Engineer: The target is a peptidase inhibitor family I36 protein from Actinomadura, possibly just one domain of it.

Target sequence: MKLIHKVVVCATGATFVPIGTALPADAAPEHCPSTGYICAYDKPDYNVTGAICGWFNNDRDWSTCGEYSSGTSNMLNKASSVWNKSAGYGEPNNVNLYYNRPSENGGLSAWACIGQGDAWPWLGVRYFSWGPSGSGTGKNLATQDNITGHKWVNNCGDA

Starting minibinder: QPVLPPVSYTPRQSKALYQLAELVAFVKKKGFDDLAQEIQDAVQEFNSRPNNAKAEELEEFLAKMREKVAAAA

Structure prediction before any mutation:
């Protein structure tokens, strides 16, 4: 089930060429190393010179990273860009990003939802919602430096 | 084999978006909540487009919002 978010994505040459770079094993750190991850970066533009975390699974507490981390083990309230590198086979493929750490038993939280395959180069212009008629703490705040956790969902805003 | 990330903002787009984000922060601090919402809704729409809004459109919107903020102040 959790492997349903993995898709191998073949990439072409690196910014670091002329090295024999069809598939360099030791090139610069991966922007998002596995298909099926949601990746978060403390710098804008998916900048690999900063910290990176990647998750295959849900994580309600970004104070620890998922299956991948570089430059930090803690992305809580630090992210400035995100990439949902899911490829669409197997569900769920969308990601709710939360202002408050949601509890298993239904704490409400403002959310911003990044769709399958989408990437947001700067979270300063992406905003939390409560849905069309909802209101609560975090609504309309920028997501930059404010994401605490995430959940994979079939439809944006799902609990 | 490195995977290239999706397209980012151009430098002109980034500058305009940063200035819009600063303007939103300013209007919220002044309590101009309807104007803050107008700016945020437009920015969300601009970012919903497959290729984002062109820099020229962002710059025109920024100028319009600055005029509205000056009139409200």

Analyst: Every structure and every effect on binding here is a computer prediction, not a measurement.

Engineer: The first variant pairs S8Y with A21L. The binder's loop residue Ser8 hydrogen-bonds to target Asp45, and Ala21, in helix 1, packs against target Trp122. What happens?

Analyst: Computed binding goes down sharply. Tyr8 rests on target Asp45 and Tyr46 without the hydrogen bond, while Leu21 touches target Trp122, Gly124 and Val125. The binder shifts, perhaps to accommodate the added bulk.

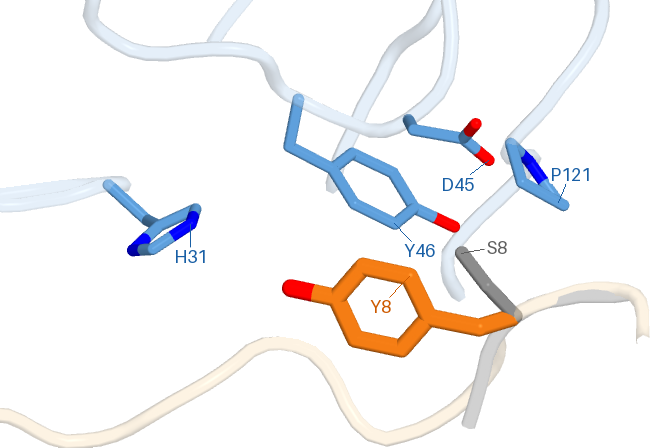
S8Y near target Asp45 and Tyr46, with the old side chain gray, the new one orange and target residues blue. Only one of the repeated predictions is pictured each time, with dashes for its possible hydrogen bonds; the text follows the consensus of the predictions, so the two can differ.

Engineer: What about P5S with V43A? Loop residue Pro5 lies against target His31 and Tyr46, and Val43, in helix 2, against target Val125 and Tyr127.

Analyst: The predicted effect is strongly negative, and no reliable pose emerges. Both mutations remove nonpolar surface, a plausible cost, though their shares can't be separated.

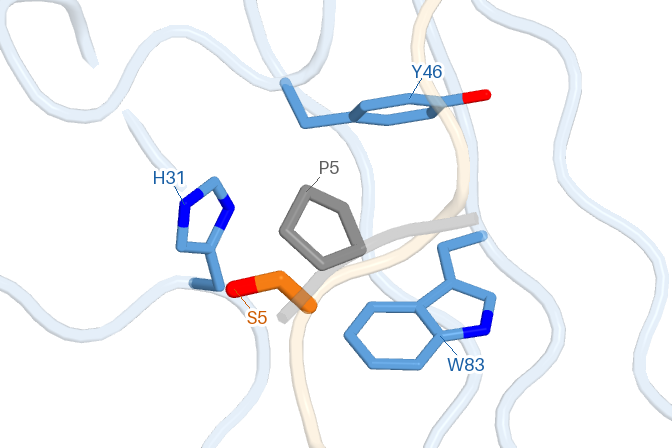
P5S with target His31, Tyr46 and Trp83.

Engineer: Lys28, in helix 1, hydrogen-bonds to the backbone of target Asn140. How does K28S fare?

Analyst: It is predicted to weaken binding. Ser28 makes no lasting contact, probably because it is too short to reach, and the pose moves.

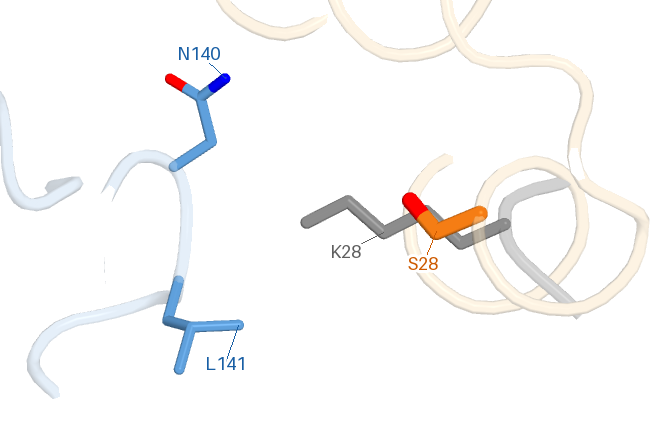
K28S beside target Asn140 and Leu141.

Engineer: And A21L alone, where the alanine meets target Trp122?

Analyst: This is expected to be a much weaker binder, with no dependable placement. The helix probably sits too close to the tryptophan for a large side chain, which could also account for the first variant.

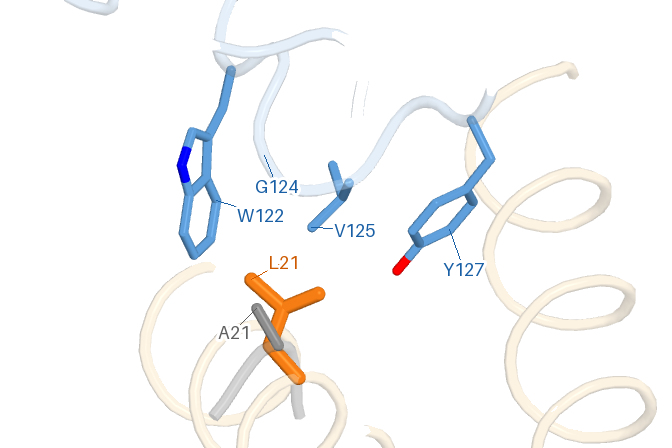
A21L among target Trp122, Gly124, Val125 and Tyr127.

Engineer: Take P2Q with N47Q. Pro2, near the binder's N-terminus, has no steady contact. Asn47, in helix 2, hydrogen-bonds to target Val125's backbone, packs on target Arg126 and bonds to it through its own backbone.

Analyst: Computed binding falls steeply, and the pose is uncertain. Glutamine's extra carbon may misplace the amide, but losing Pro2's rigidity could matter too.

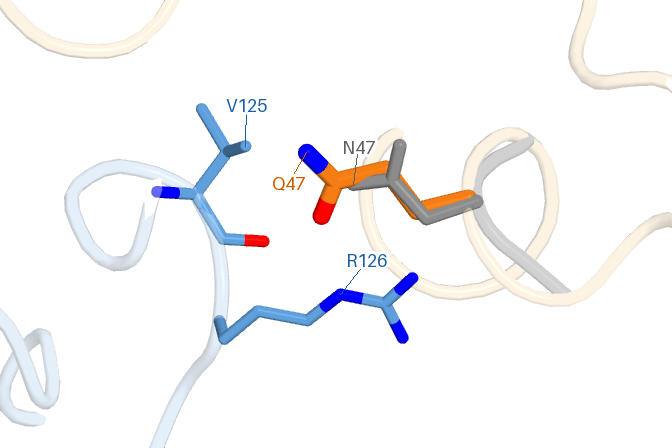
N47Q overlaid on the earlier pose, near target Val125 and Arg126.

Engineer: What does S8R do, replacing the serine bonded to target Asp45?

Analyst: The predicted effect is positive, so this becomes the incumbent. In a shifted pose, Arg8 hydrogen-bonds to Asp45's backbone and lies against target Tyr46. A long, positive side chain plausibly suits an acidic residue beside an aromatic ring, although no salt bridge is predicted.

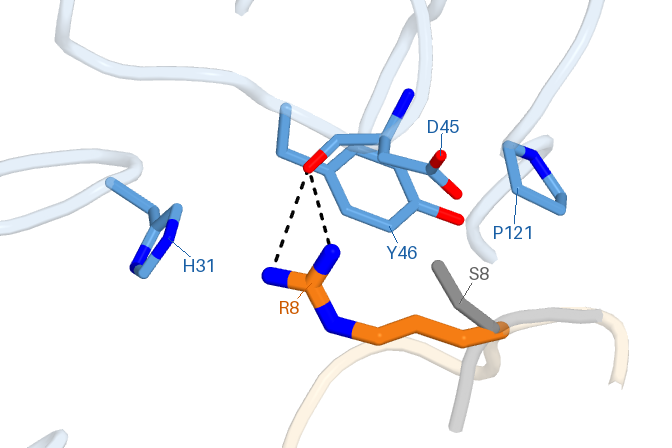
S8R with target His31, Asp45, Tyr46 and Pro121.

Engineer: Now P6D, R8T and Y9R together. In the incumbent's loop, Pro6 touches target Tyr46 and Trp83, Arg8 has the contacts just described, and Tyr9 touches target Pro121 and Val125.

Analyst: They are predicted to weaken binding greatly, leaving no trustworthy pose. Charges replace rings that lay on nonpolar surfaces, and the arginine's reach is gone. Any of these could contribute.

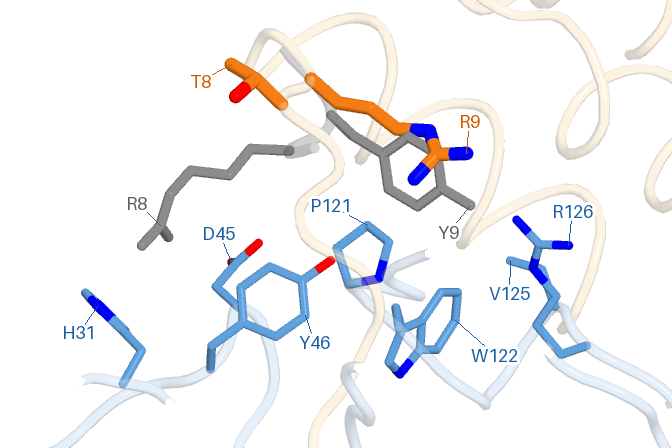
Y9R and R8T overlaid on the earlier pose, near target Asp45, Tyr46 and Pro121.

Engineer: How about R8E with Q40S? Arg8 meets target Asp45 and Tyr46. Gln40, in helix 2, packs against target Tyr127 and hydrogen-bonds to target Asn140's backbone.

Analyst: Computed binding drops far below the incumbent's, and the placement is unresolved. Glutamate may be repelled by Asp45, and serine may be too small to cover Tyr127.

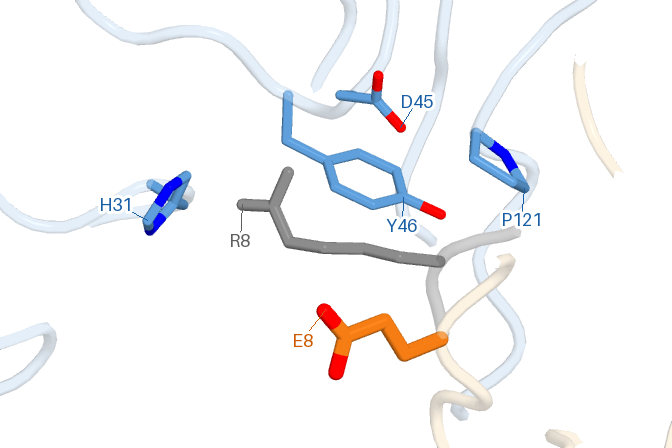
R8E overlaid on the earlier pose, near target Asp45 and Tyr46.

Engineer: Consider Y18H with Q40I. Tyr18, in helix 1, rests on target Trp122, and Gln40 again starts against target Tyr127 and Asn140.

Analyst: The pair is expected to make a stronger binder, and both mutations carry forward. His18 still meets Trp122. Ile40 gives up the hydrogen bond but packs against Tyr127 and Asn140, and binder Gln44 gains a bond to Tyr127's backbone. Nonpolar packing may suit position 40, though neither mutation is isolated.

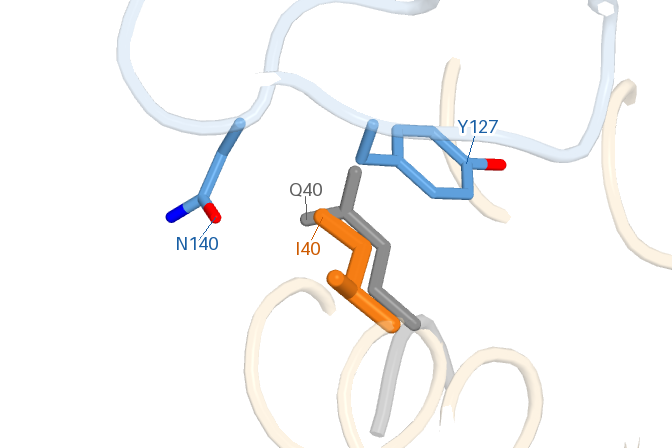
Q40I beside target Tyr127 and Asn140.

Engineer: What of V7A with Y9Q? Both loop residues touch target Pro121, and Val7's backbone hydrogen-bonds to target Tyr46.

Analyst: Here the predicted effect is heavily negative, with no convincing pose. Alanine is smaller and glutamine more polar, so the pair probably strips away the nonpolar cover over Pro121.

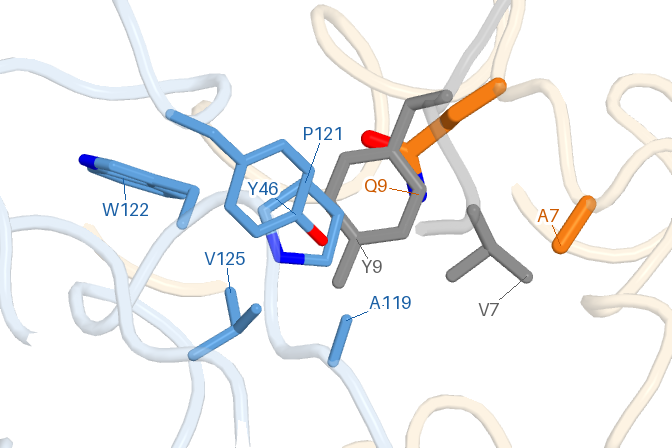
Y9Q and V7A overlaid on the earlier pose, near target Tyr46 and Pro121.

Engineer: Another variant combines V43L, N47T and A63E. Val43 touches target Val125. Asn47 bonds to that valine's backbone and packs on target Arg126. Ala63, in helix 3, has no regular target contact.

Analyst: Computed binding goes up, and all three join the incumbent. Leu43 stays on Val125, Thr47 hydrogen-bonds to Arg126, and Glu63 remains off the interface. Binder Gln44 trades its Tyr127 contacts for a backbone bond to Arg126. A better fit along this target loop is a plausible cause, but no single mutation can take the credit.

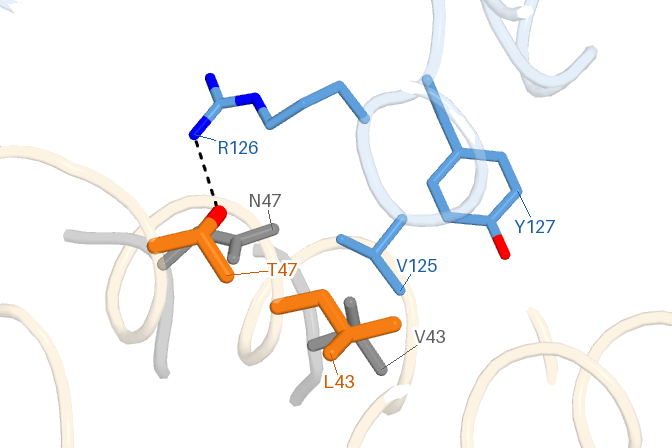
N47T and V43L with target Val125, Arg126 and Tyr127.

Engineer: And V7L, A21F and I40A? Val7 meets target Tyr46 and Pro121, Ala21 faces target Trp122, and Ile40 lies on target Tyr127 and Asn140.

Analyst: That is expected to be a far weaker binder, and it can't be placed with confidence. Phenylalanine probably crowds position 21, as leucine seemed to, while Ala40 would give up packing. Leu7's part is unclear.

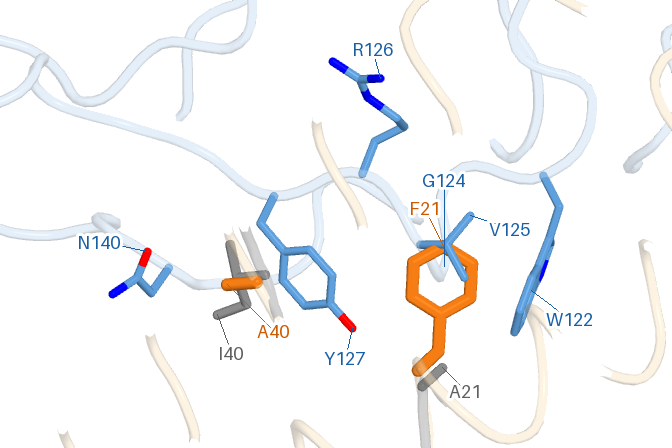
A21F and I40A overlaid on the earlier pose, near target Trp122, Tyr127 and Asn140.

Engineer: What does Y9L do by itself, given that Tyr9 packs against target Pro121?

Analyst: It is predicted to weaken binding. Leu9 still touches Pro121 and adds packing and a backbone bond to target Asp45. However, the pose shifts, and binder Val7 loses its hold on target Tyr46 and Pro121. Tyrosine may keep the loop in register better than a merely hydrophobic residue does.

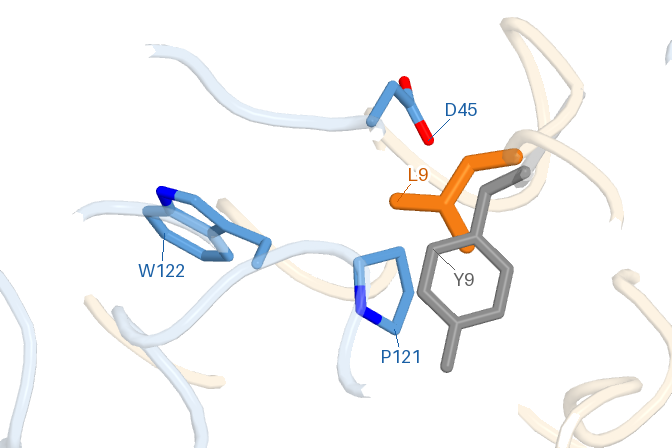
Y9L near target Asp45, Pro121 and Trp122, with the old binder overlaid on the new pose.

Engineer: Now Q37F, T47V and R49L. In helix 2, Gln37 hydrogen-bonds to target Asn140 and Thr47 to target Arg126. In the following loop, Arg49 bonds to target Gly117's backbone, packs on target Asp118 and bonds to it through its own backbone.

Analyst: Computed binding goes down. Phe37 only packs against Asn140, Val47 packs on Arg126 and bonds to it through the backbone, and Leu49 loses steady contact. These polar target residues probably prefer side chains that can hydrogen-bond.

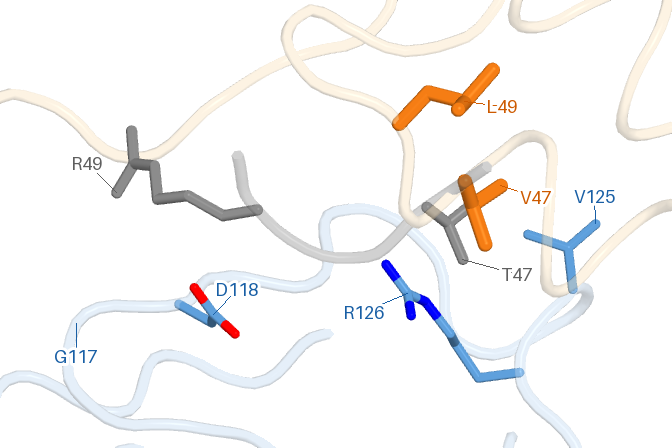
T47V and R49L with target Gly117, Asp118, Val125 and Arg126.

Engineer: How does V7E fare? Val7 packs on target Pro121, with its backbone bonded to target Tyr46.

Analyst: The predicted effect is negative. Glu7 only grazes those residues, and binder Gln1 and Val3 lose contacts with target Tyr89 and Thr35, respectively. A charge seems a poor match for the proline ring, and it may loosen the neighboring loop.

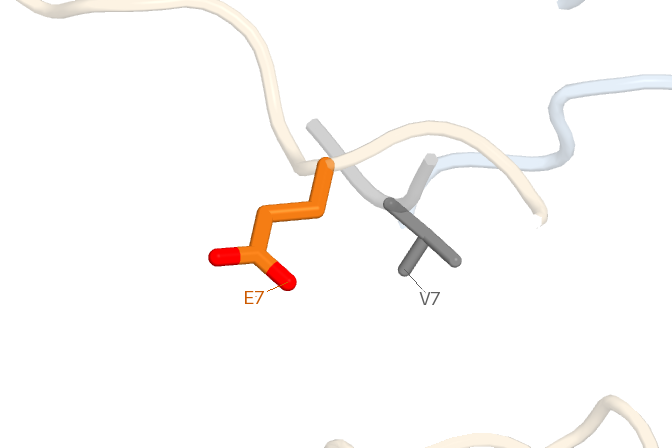
V7E with the old binder overlaid on the new pose, and no target residue near enough to draw.

Engineer: What about P6G with Y9F? Pro6 rests against target Tyr46 and Trp83, and Tyr9 against target Pro121.

Analyst: This variant is expected to be a much weaker binder. Phe9 keeps the Pro121 contact, but Gly6 has no stable partner and the pose moves. Losing proline's packing and stiffness is a likely cause, though the missing tyrosine hydroxyl may also count.

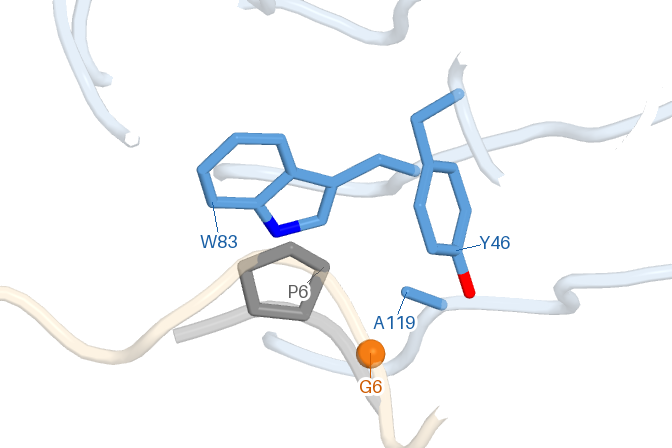
P6G near target Tyr46, Trp83 and Ala119.

Engineer: Which design comes out best overall?

Analyst: The incumbent carrying S8R, Y18H, Q40I, V43L, N47T and A63E. It has a confidently modelled interface and is predicted to bind far more strongly than the starting design.

Final sequence: QPVLPPVRYTPRQSKALHQLAELVAFVKKKGFDDLAQEIIDALQEFTSRPNNAKAEELEEFLEKMREKVAAAA

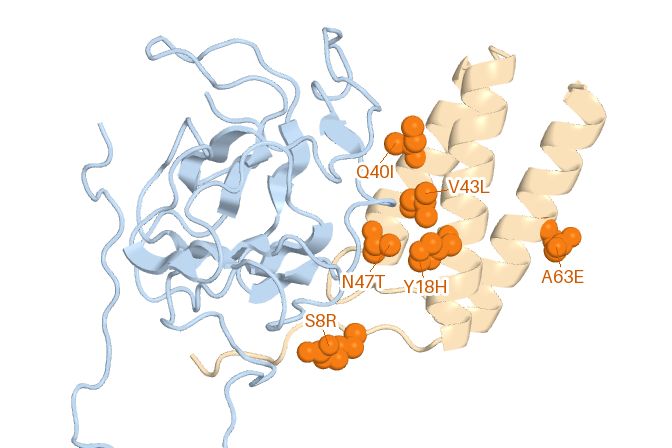
The final complex, with the target pale blue, the binder pale orange and side chains changed from the start as orange spheres.

Engineer: So what does this target want from a binder?

Analyst: In the binder's N-terminal loop, the predictions favor Pro6 against target Tyr46 and Trp83, Val7 and Tyr9 over target Pro121, and Arg8 reaching target Asp45. In helix 1, they favor a small Ala21 against target Trp122, with histidine accepted at 18, and a long Lys28 reaching target Asn140.

In helix 2, they favor nonpolar Ile40 and Leu43 on target Tyr127 and Val125. Around those belong hydrogen-bonding residues: Gln37 for target Asn140, Thr47 for target Arg126, and the nearby Arg49 for target Gly117 and Asp118. These preferences come from combined mutations, so they are less certain individually.

The clearest things to avoid are bulk at 21, a short side chain at 28, a negative charge at 7 and leucine at 9. More tentatively, the predictions disfavor replacing the prolines at 5 and 6, putting an acid at 8, shrinking 40 or 43, and making the polar contacts hydrophobic.